# Antibody Fv variants against a Microvirga DUF6894 domain-containing protein

Target, a DUF6894 domain-containing protein from Microvirga: MPRLFFHVRFDHHSRSRDELGLDFPDVETACAEAVRAAKDLRDEFVAQGQNLRDYVIEVENVSGELVFRLPFSELFDA

Starting Fv: VH: EVQLQQSGPVLVKPGASVKISCKASGYLFTLFFMHWVRQSNGKSLEWIGRIFPQNGKTSYKHNFKDKASLTVDKSSSTAYMELHSLTSEDSAVYYCARGLLSYWGQGTTLTVSS VL: QAVVTQESALTTSPGETVTLTCRSSTGAVADNHYANWVQEKPDHLFTGLIAGTSRRVPGVPARFSGSLIGDKAALTITGAQTEDEAIYFCALHGNGVNVFGGGTKLTVL

A model of the two together, with the target as the first chain:
Amino acid sequence: MPRLFFHVRFDHHSRSRDELGLDFPDVETACAEAVRAAKDLRDEFVAQGQNLRDYVIEVENVSGELVFRLPFSELFDA
Amino acid sequence: EVQLQQSGPVLVKPGASVKISCKASGYLFTLFFMHWVRQSNGKSLEWIGRIFPQNGKTSYKHNFKDKASLTVDKSSSTAYMELHSLTSEDSAVYYCARGLLSYWGQGTTLTVSS
Amino acid sequence: QAVVTQESALTTSPGETVTLTCRSSTGAVADNHYANWVQEKPDHLFTGLIAGTSRRVPGVPARFSGSLIGDKAALTITGAQTEDEAIYFCALHGNGVNVFGGGTKLTVL
């Protein structure tokens, strides 16, 4: 069960790091959860009048390798 | 599976402060807002506020701005609500609920008795 | 500021379709109000049903659907069952806050 870390990038200079991570059965399951989280965050932030278009969820494994990247812009353009 | 486990019931005197905890598990704690809601008289629901655990930023309903303080401890995946200057009007069941009110804790009964 | 209004009570029968509504005092309910629907069953058991107007929470039965109908948010139960007897709350986002309606008591006879 890979442990994956879900960092949030707010812009070029700012990234909030996930120090704990969470164990998943596989990367595909983790990506599905990241998409659910991103949709909820989009709705919460847009309701508050905030723009998340430049936000990105960056999913890394324990080695620091990027295994999945989810730009929030993809949620607005769909 | 998503679980929100709240601290147990509290009985306090007027003027006291109390801190209610909400331990989250089974999901990406820092990626969802945590909301706090109370139910008085067993029927009406009042939204108190929310916190984004990623950065600790809070928003409160105006009438709760001086009553409640929301915090998180990311290392333990726990959200907290501190309630200040309690009166009998604050007696209610208090709930934490994960983003868009999709998953709810079991509730914490607060009784403020004179 | 905003007042969210729901029917106080509705009665239906097993197998029937029933629609609960959620109105805002400030105007038409739109997608940007992100209506959330929550079910309360006995013993203060709260369960989220619909997030963001129409997105069903995982595990919620398919008979529950959320939509906008006219100027209101709506929760539709297609083929109501006896275990659907409960109180249903809607919450609307607006101006940085959430506002709950008074709840609709649904009776299934």

The site combined a helical stretch, where acidic Asp40, Asp43 and Glu44 lay among nonpolar Ala37, Leu41 and Phe45, with a strand and loops around Phe6, Val8 and Ser16. Binder residues are marked VH or VL, unmarked residues belong to the target, and numbering is sequential along each chain.

All structures and outcomes were computed, with a prediction rather than an assay deciding each comparison. Each variant was made from the best design so far, called the parent.

## VH F33K + VH Q54W + VL Y34L

VH Phe33 lay against Leu41, Glu44, Phe45 and Gln48. VH Gln54 touched Val8 and Phe10 and hydrogen-bonded to Ser16, while VL Tyr34 covered Asp43, Val46 and Ala47. The predicted consequence of replacing them was weakened binding.

The lysine formed a salt bridge with Glu44 but left Leu41 and Phe45, the tryptophan lost the Ser16 hydrogen bond, and the leucine lost Val46. One ion pair apparently could not repay these losses.

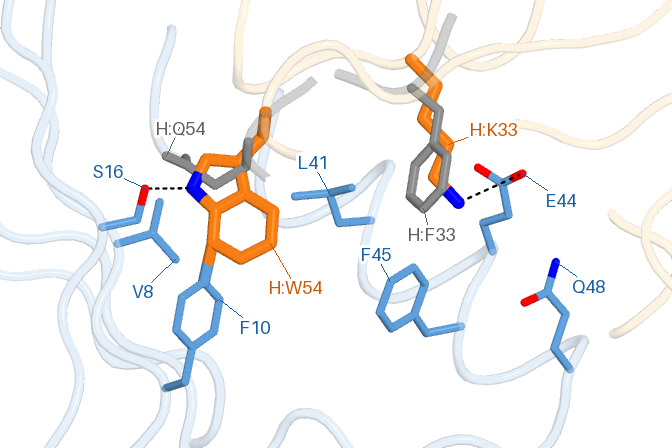
VH Q54W and VH F33K near Val8, Ser16, Leu41 and Glu44, with old side chains gray, new ones orange and target residues blue. These views use one predicted model apiece and draw its polar contacts as dashes; the text counts only contacts that most of the models share.

## VH S102R

VH Ser102, in CDR-H3, had no consistent contact with the target. Predicted affinity following S102R stayed near the parent's. The arginine paired with Asp40 while VL Arg55 lost its own bridge there, suggesting an even exchange. The change was not kept.

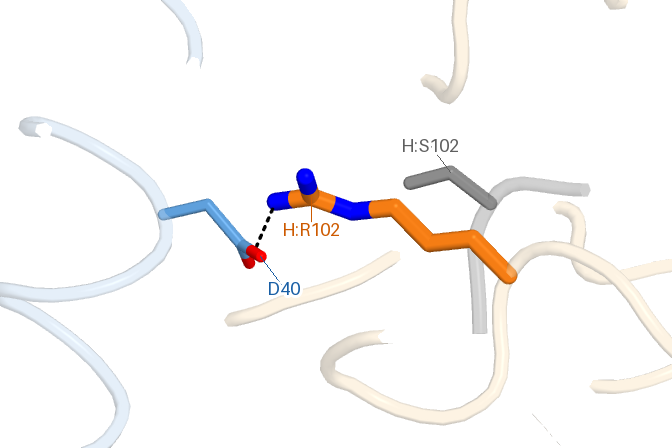
VH S102R beside Asp40.

## VH L28T + VL G52R

VH Leu28 rested on Phe6, Leu22 and Phe24, and VL Gly52 grazed Asp43. In this variant, the modelled interaction was disfavoured. The arginine bridged to Asp43 but approached Arg42, and the threonine only skimmed the nonpolar patch. Lost packing, charge repulsion or both could have been responsible.

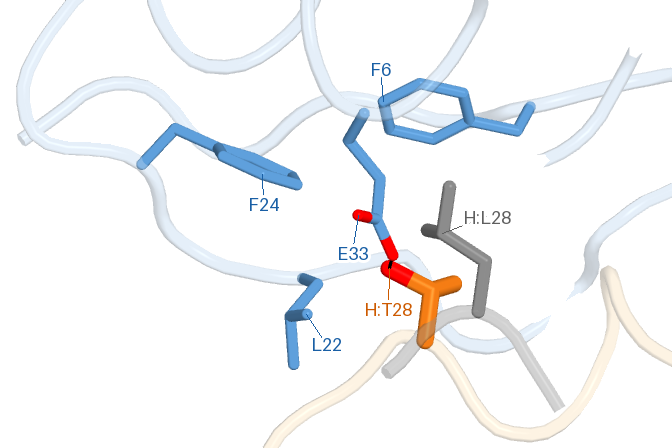
VH L28T with Phe6, Leu22 and Phe24.

## VH Y27F + VH L100F + VL R55F

VH Tyr27 brushed Leu22. VH Leu100 fitted against Asp40, Asp43 and Glu44, its backbone hydrogen-bonding to the last, and VL Arg55 bridged both aspartates. If these changes were made, the prediction ran, binding would be severely compromised.

No reliable arrangement of the complex emerged. Crowding by a larger ring and removal of the salt bridges were plausible but unconfirmed causes.

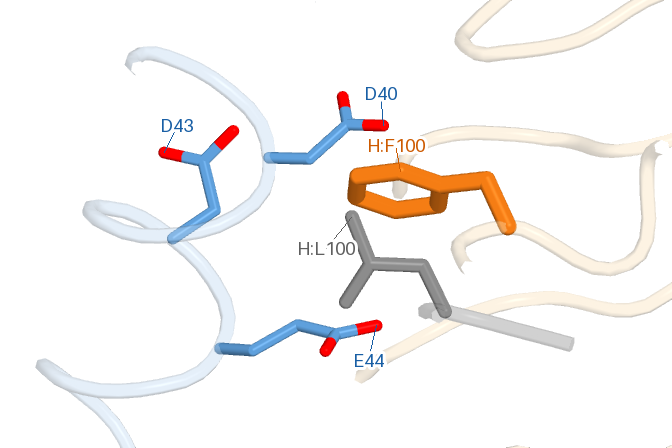
VH L100F with Asp40, Asp43 and Glu44.

## VH F32V + VH F33G

In CDR-H1, VH Phe32 contacted Ala37 and Asp40, and VH Phe33 covered the helix from Leu41 to Gln48. With both replaced, computed binding came out weaker than the parent's. The valine made no lasting contact and the glycine scarcely reached Glu44, so the cost probably lay in uncovering the helix.

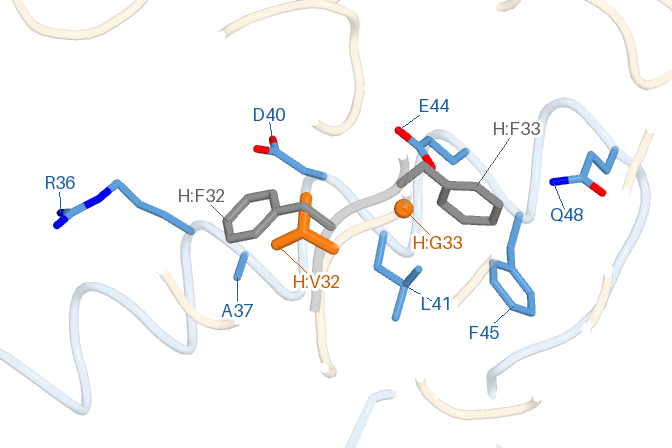
VH F32V and VH F33G with Ala37, Asp40, Leu41 and Phe45.

## VH H35K + VH Q54K

VH His35 hydrogen-bonded to Glu44, and VH Gln54 to Ser16. Predicted affinity following the two changes turned out lower. VH Lys35 gained a salt bridge to Glu44, but VH Lys54 lost the Ser16 hydrogen bond and the Phe10 contact. Added charge seemed a poor substitute for well-placed hydrogen bonds.

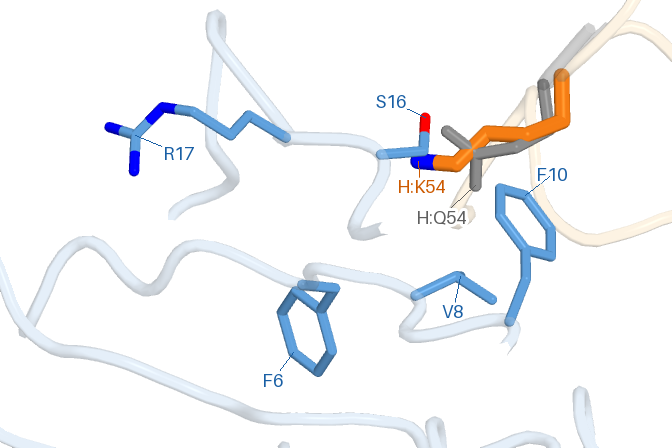
VH Q54K with Val8, Phe10 and Ser16.

## VH L28I + VH F32Q

VH Leu28 occupied the patch around Phe6, while VH Phe32 held a nonpolar ring against Ala37 and charged Asp40. The predicted consequence of this pair was greatly strengthened binding, and the variant became the parent.

The glutamine hydrogen-bonded to Asp40, the isoleucine retained only Phe6, and VH Leu31 gained Leu41. An amide probably suited the carboxylate better than a ring had, although neither change was tested alone.

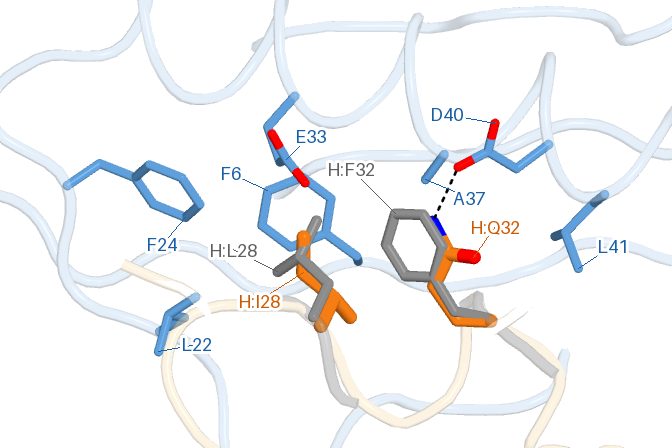
VH L28I and VH F32Q with Phe6, Phe24, Ala37 and Asp40.

## VH R50I + VH F52P + VH Q54K

In CDR-H2, VH Arg50 touched Gln48, VH Phe52 met Leu41 and Phe45, and VH Gln54 engaged Val8 and Ser16. Relative to the new parent, predicted affinity decreased. The isoleucine made marginal contact, the proline none that persisted, and the lysine moved to Phe10. Losing both aromatic packing and the Ser16 hydrogen bond was the likely cost.

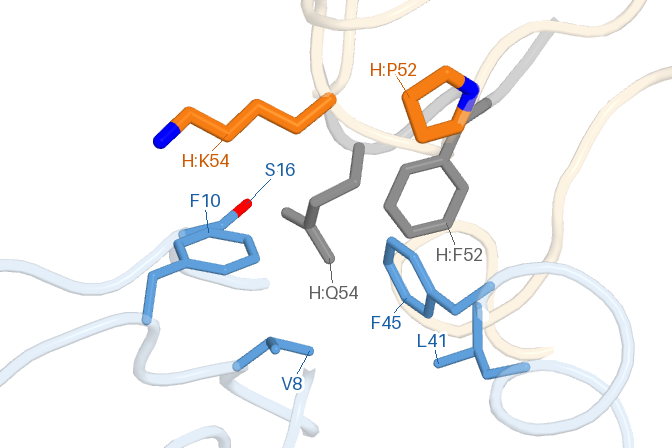
VH Q54K and VH F52P with Phe10, Ser16, Leu41 and Phe45.

## VH S102R alongside VH Ile28 and VH Gln32

VH Ser102 still lacked a stable partner on the target. Under S102R, the modelled interaction was favoured, and the change was carried forward.

The arginine again took over the Asp40 bridge from VL Arg55. This time VH Ile28 also gained Phe24 and Glu33, and VH Gln54 bonded to the Phe6 backbone. The change's value evidently depended on its surroundings, since the local contacts alone did not explain the difference.

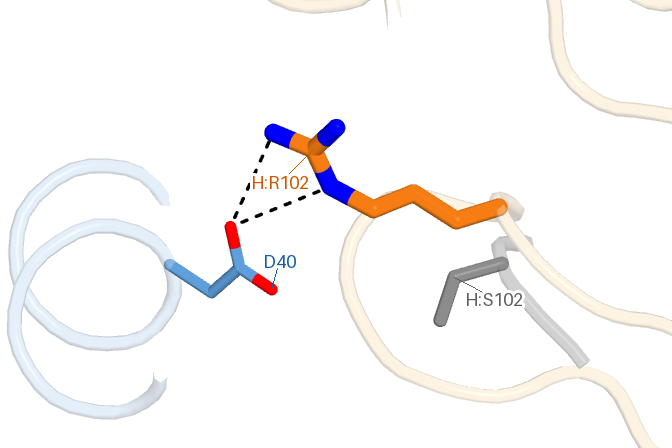
VH S102R next to Asp40.

## VL R55K + VL H93S + VL N95K

VL Arg55 paired with Asp43 near Arg42, VL His93 rested on Ala47, and VL Asn95 had no regular contact. Were these changes made, binding would be expected to suffer. VL Lys55 kept the bridge, VL Ser93 hardly reached Ala47, and VL Lys95 found no partner. Reduced packing may have contributed, but the contacts gave no clear explanation.

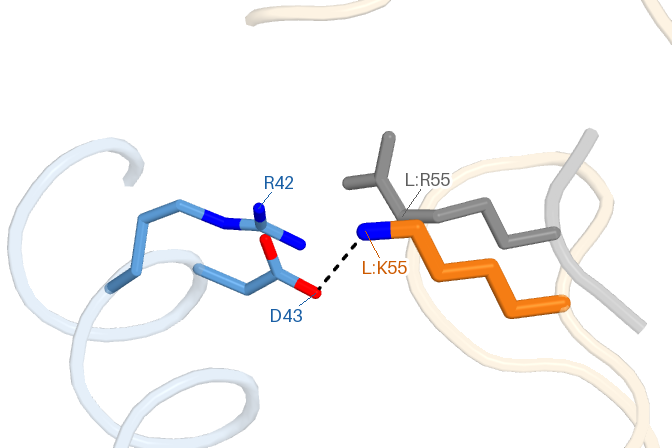
VL R55K with Arg42 and Asp43.

## VH F33W + VH F52Y

VH Phe33 and VH Phe52 shared Leu41 and Phe45. With the larger aromatics, computed binding came out far weaker than the parent's. The tyrosine kept both contacts, but the tryptophan lost Leu41, and VH Gln32 lost its Asp40 hydrogen bond. The extra bulk may have disturbed a close fit along the helix.

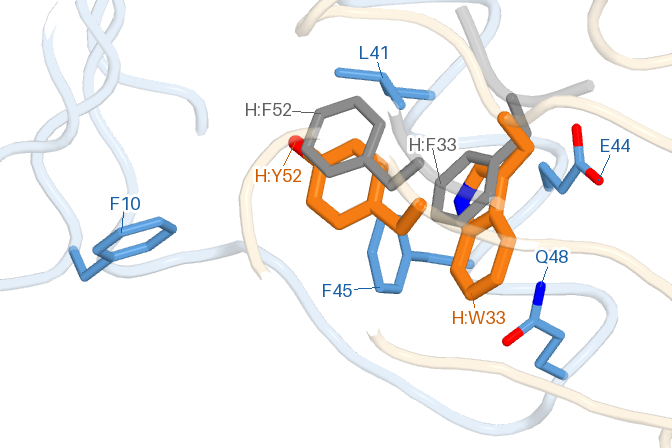
VH F33W and VH F52Y with Leu41, Glu44 and Phe45.

## VH Q54H + VL H93S + VL N95K

VH Gln54 touched Val8 and bonded to the backbones of Phe6 and Ser16. VL His93 met Ala47, and VL Asn95 remained unengaged. Predicted affinity following these changes turned out higher, and all three entered the parent.

VH His54 hydrogen-bonded to Ser16 and the Phe6 backbone, and extended its packing to His7, Arg17 and Asp18. Both new VL residues merely grazed Ala47. As they had also appeared in a weaker variant, the histidine's polar ring was the likeliest source of the gain, though it was not tested alone.

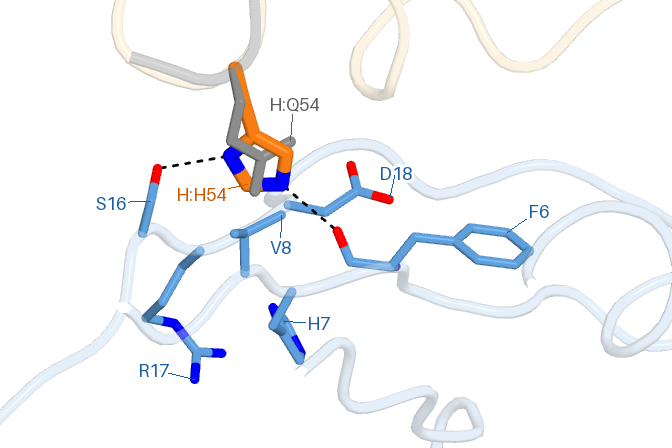
VH Q54H with Phe6, His7, Val8, Ser16, Arg17 and Asp18.

## VL R55K

In this parent, VL Arg55 bridged both Asp40 and Asp43. The predicted consequence of R55K was essentially preserved binding, and the parent stood. The lysine paired with Asp43 and Asp77, while VH Gln32 lost its Asp40 bond. Either cation appeared adequate in this setting.

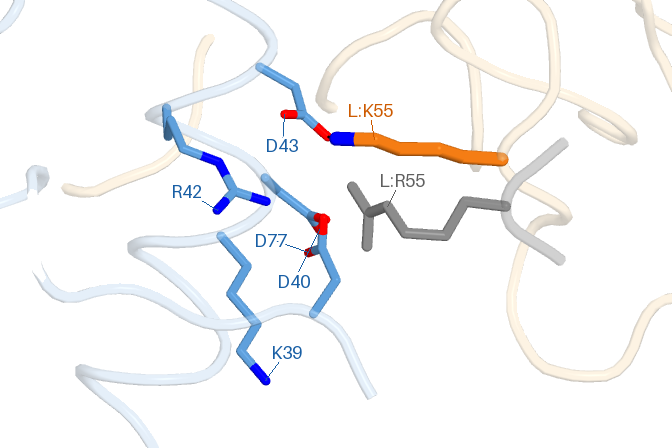
VL R55K with Asp40, Arg42, Asp43 and Asp77.

## VH H54N + VL R55K

VH His54 spanned the strand and the Ser16 loop, and VL Arg55 held the two aspartates. With the parent as reference, predicted affinity decreased sharply.

The asparagine still bonded to Ser16 but packed only against Val8, and the lysine bridged only Asp43. Since R55K alone had been tolerated, loss of the histidine's broad contact and Phe6 backbone bond was the probable cause.

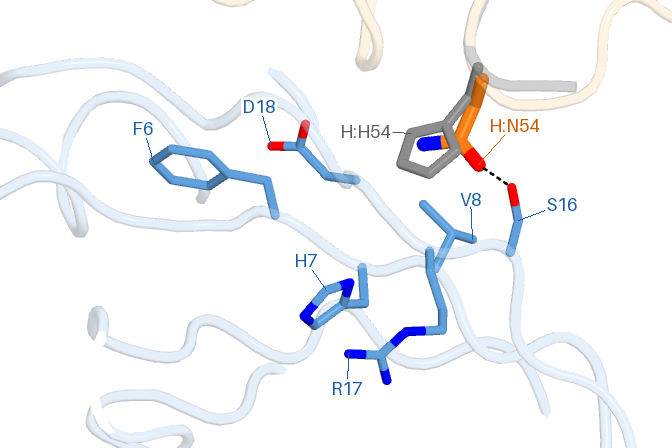
VH H54N with Phe6, Val8, Ser16 and Asp18.

## VH L31Y + VH Q32E + VH F33G

VH Leu31 touched Phe6, Ala37 and Leu41, VH Gln32 bonded to Asp40, and VH Phe33 covered the helix. In this variant, the modelled interaction was strongly disfavoured.

The Fv shifted on the target. The tyrosine made extensive contacts, but the glutamate sat near Glu33 and Asp40, and the glycine gave up the aromatic packing. Repulsion and lost helix contact probably outweighed anything the tyrosine offered.

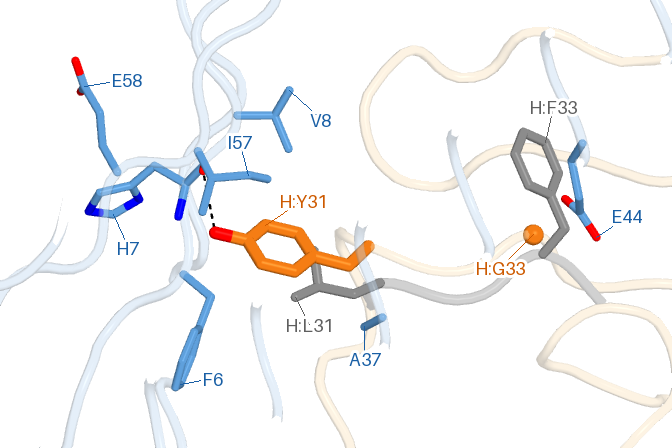
VH L31Y and VH F33G with Phe6, His7, Ala37 and Glu44.

## VH F33K + VH F52I + VH G99L

The two VH phenylalanines lay over Leu41 and Phe45, and VH Gly99 just reached Glu44. If all three were replaced, binding would be expected to deteriorate badly. The complex could not be modelled with confidence, so no contacts explained the result. Removing both rings while enlarging a glycine may have spoiled the fit.

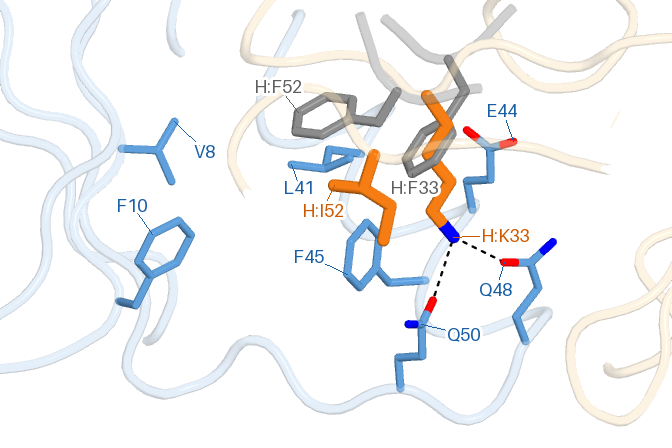
VH F33K and VH F52I with Leu41, Glu44, Phe45 and Gln48.

## VH R98K + VL Y34S

VH Arg98 paired with Asp40, and VL Tyr34 lay across Asp43, Val46 and Ala47. With these changes, computed binding came out weaker than the parent's. The lysine held no contact, the serine only brushed Asp43, and the VH Gln32 bond to Asp40 disappeared. Both replacements seemed to lack the necessary reach.

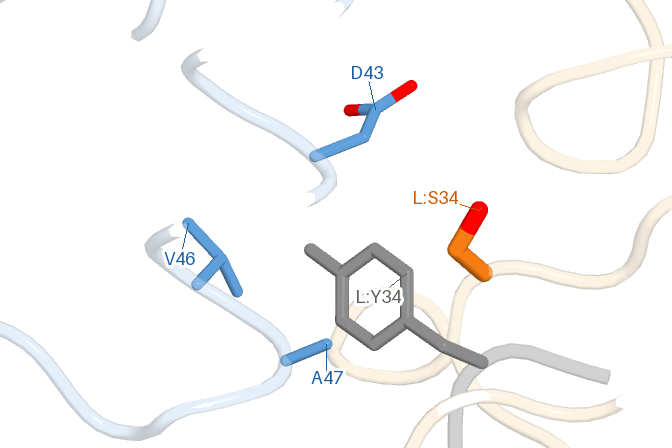
VL Y34S with Asp43, Val46 and Ala47.

## The resulting design

The best design carried VH L28I + F32Q + Q54H + S102R and VL H93S + N95K. It was predicted to bind far better than the starting Fv, through a confidently modelled interface.

Final Fv: VH: EVQLQQSGPVLVKPGASVKISCKASGYIFTLQFMHWVRQSNGKSLEWIGRIFPHNGKTSYKHNFKDKASLTVDKSSSTAYMELHSLTSEDSAVYYCARGLLRYWGQGTTLTVSS VL: QAVVTQESALTTSPGETVTLTCRSSTGAVADNHYANWVQEKPDHLFTGLIAGTSRRVPGVPARFSGSLIGDKAALTITGAQTEDEAIYFCALSGKGVNVFGGGTKLTVL

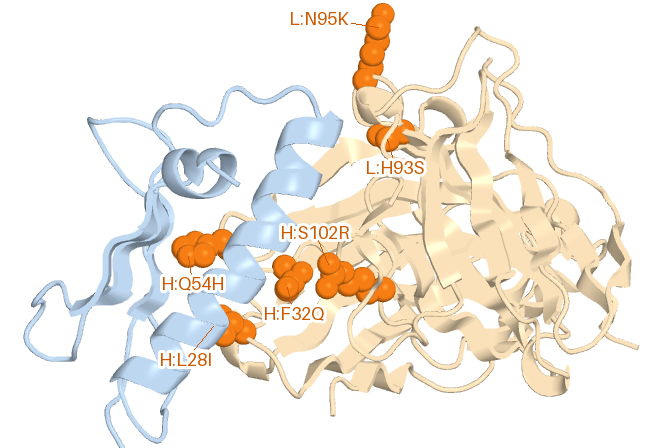
The final complex, with the target pale blue, the binder pale orange and side chains that differ from the start as orange spheres.

## What the target asked of a binder

The predictions favoured closely fitted nonpolar side chains: phenylalanines at VH 33 and VH 52 over Leu41 and Phe45, and aliphatic VH Ile28 and VH Leu31 around Phe6. VH Leu100 and VL Tyr34 completed the cover of the helix, although the evidence for all these positions came from combined changes.

At the acidic residues, the predictions favoured hydrogen-bond donors and long cations. VH Gln32, VH Arg98 and VH Arg102 converged on Asp40, VH His35 met Glu44, and arginine or lysine at VL 55 served Asp43. At VH 54, histidine best combined packing with hydrogen bonds to the strand and loop.

The changes to avoid were those found in variants predicted to be weaker: shrinking or enlarging the central rings, placing an acid beside Asp40, and trading established packing or hydrogen bonds for an extra salt bridge.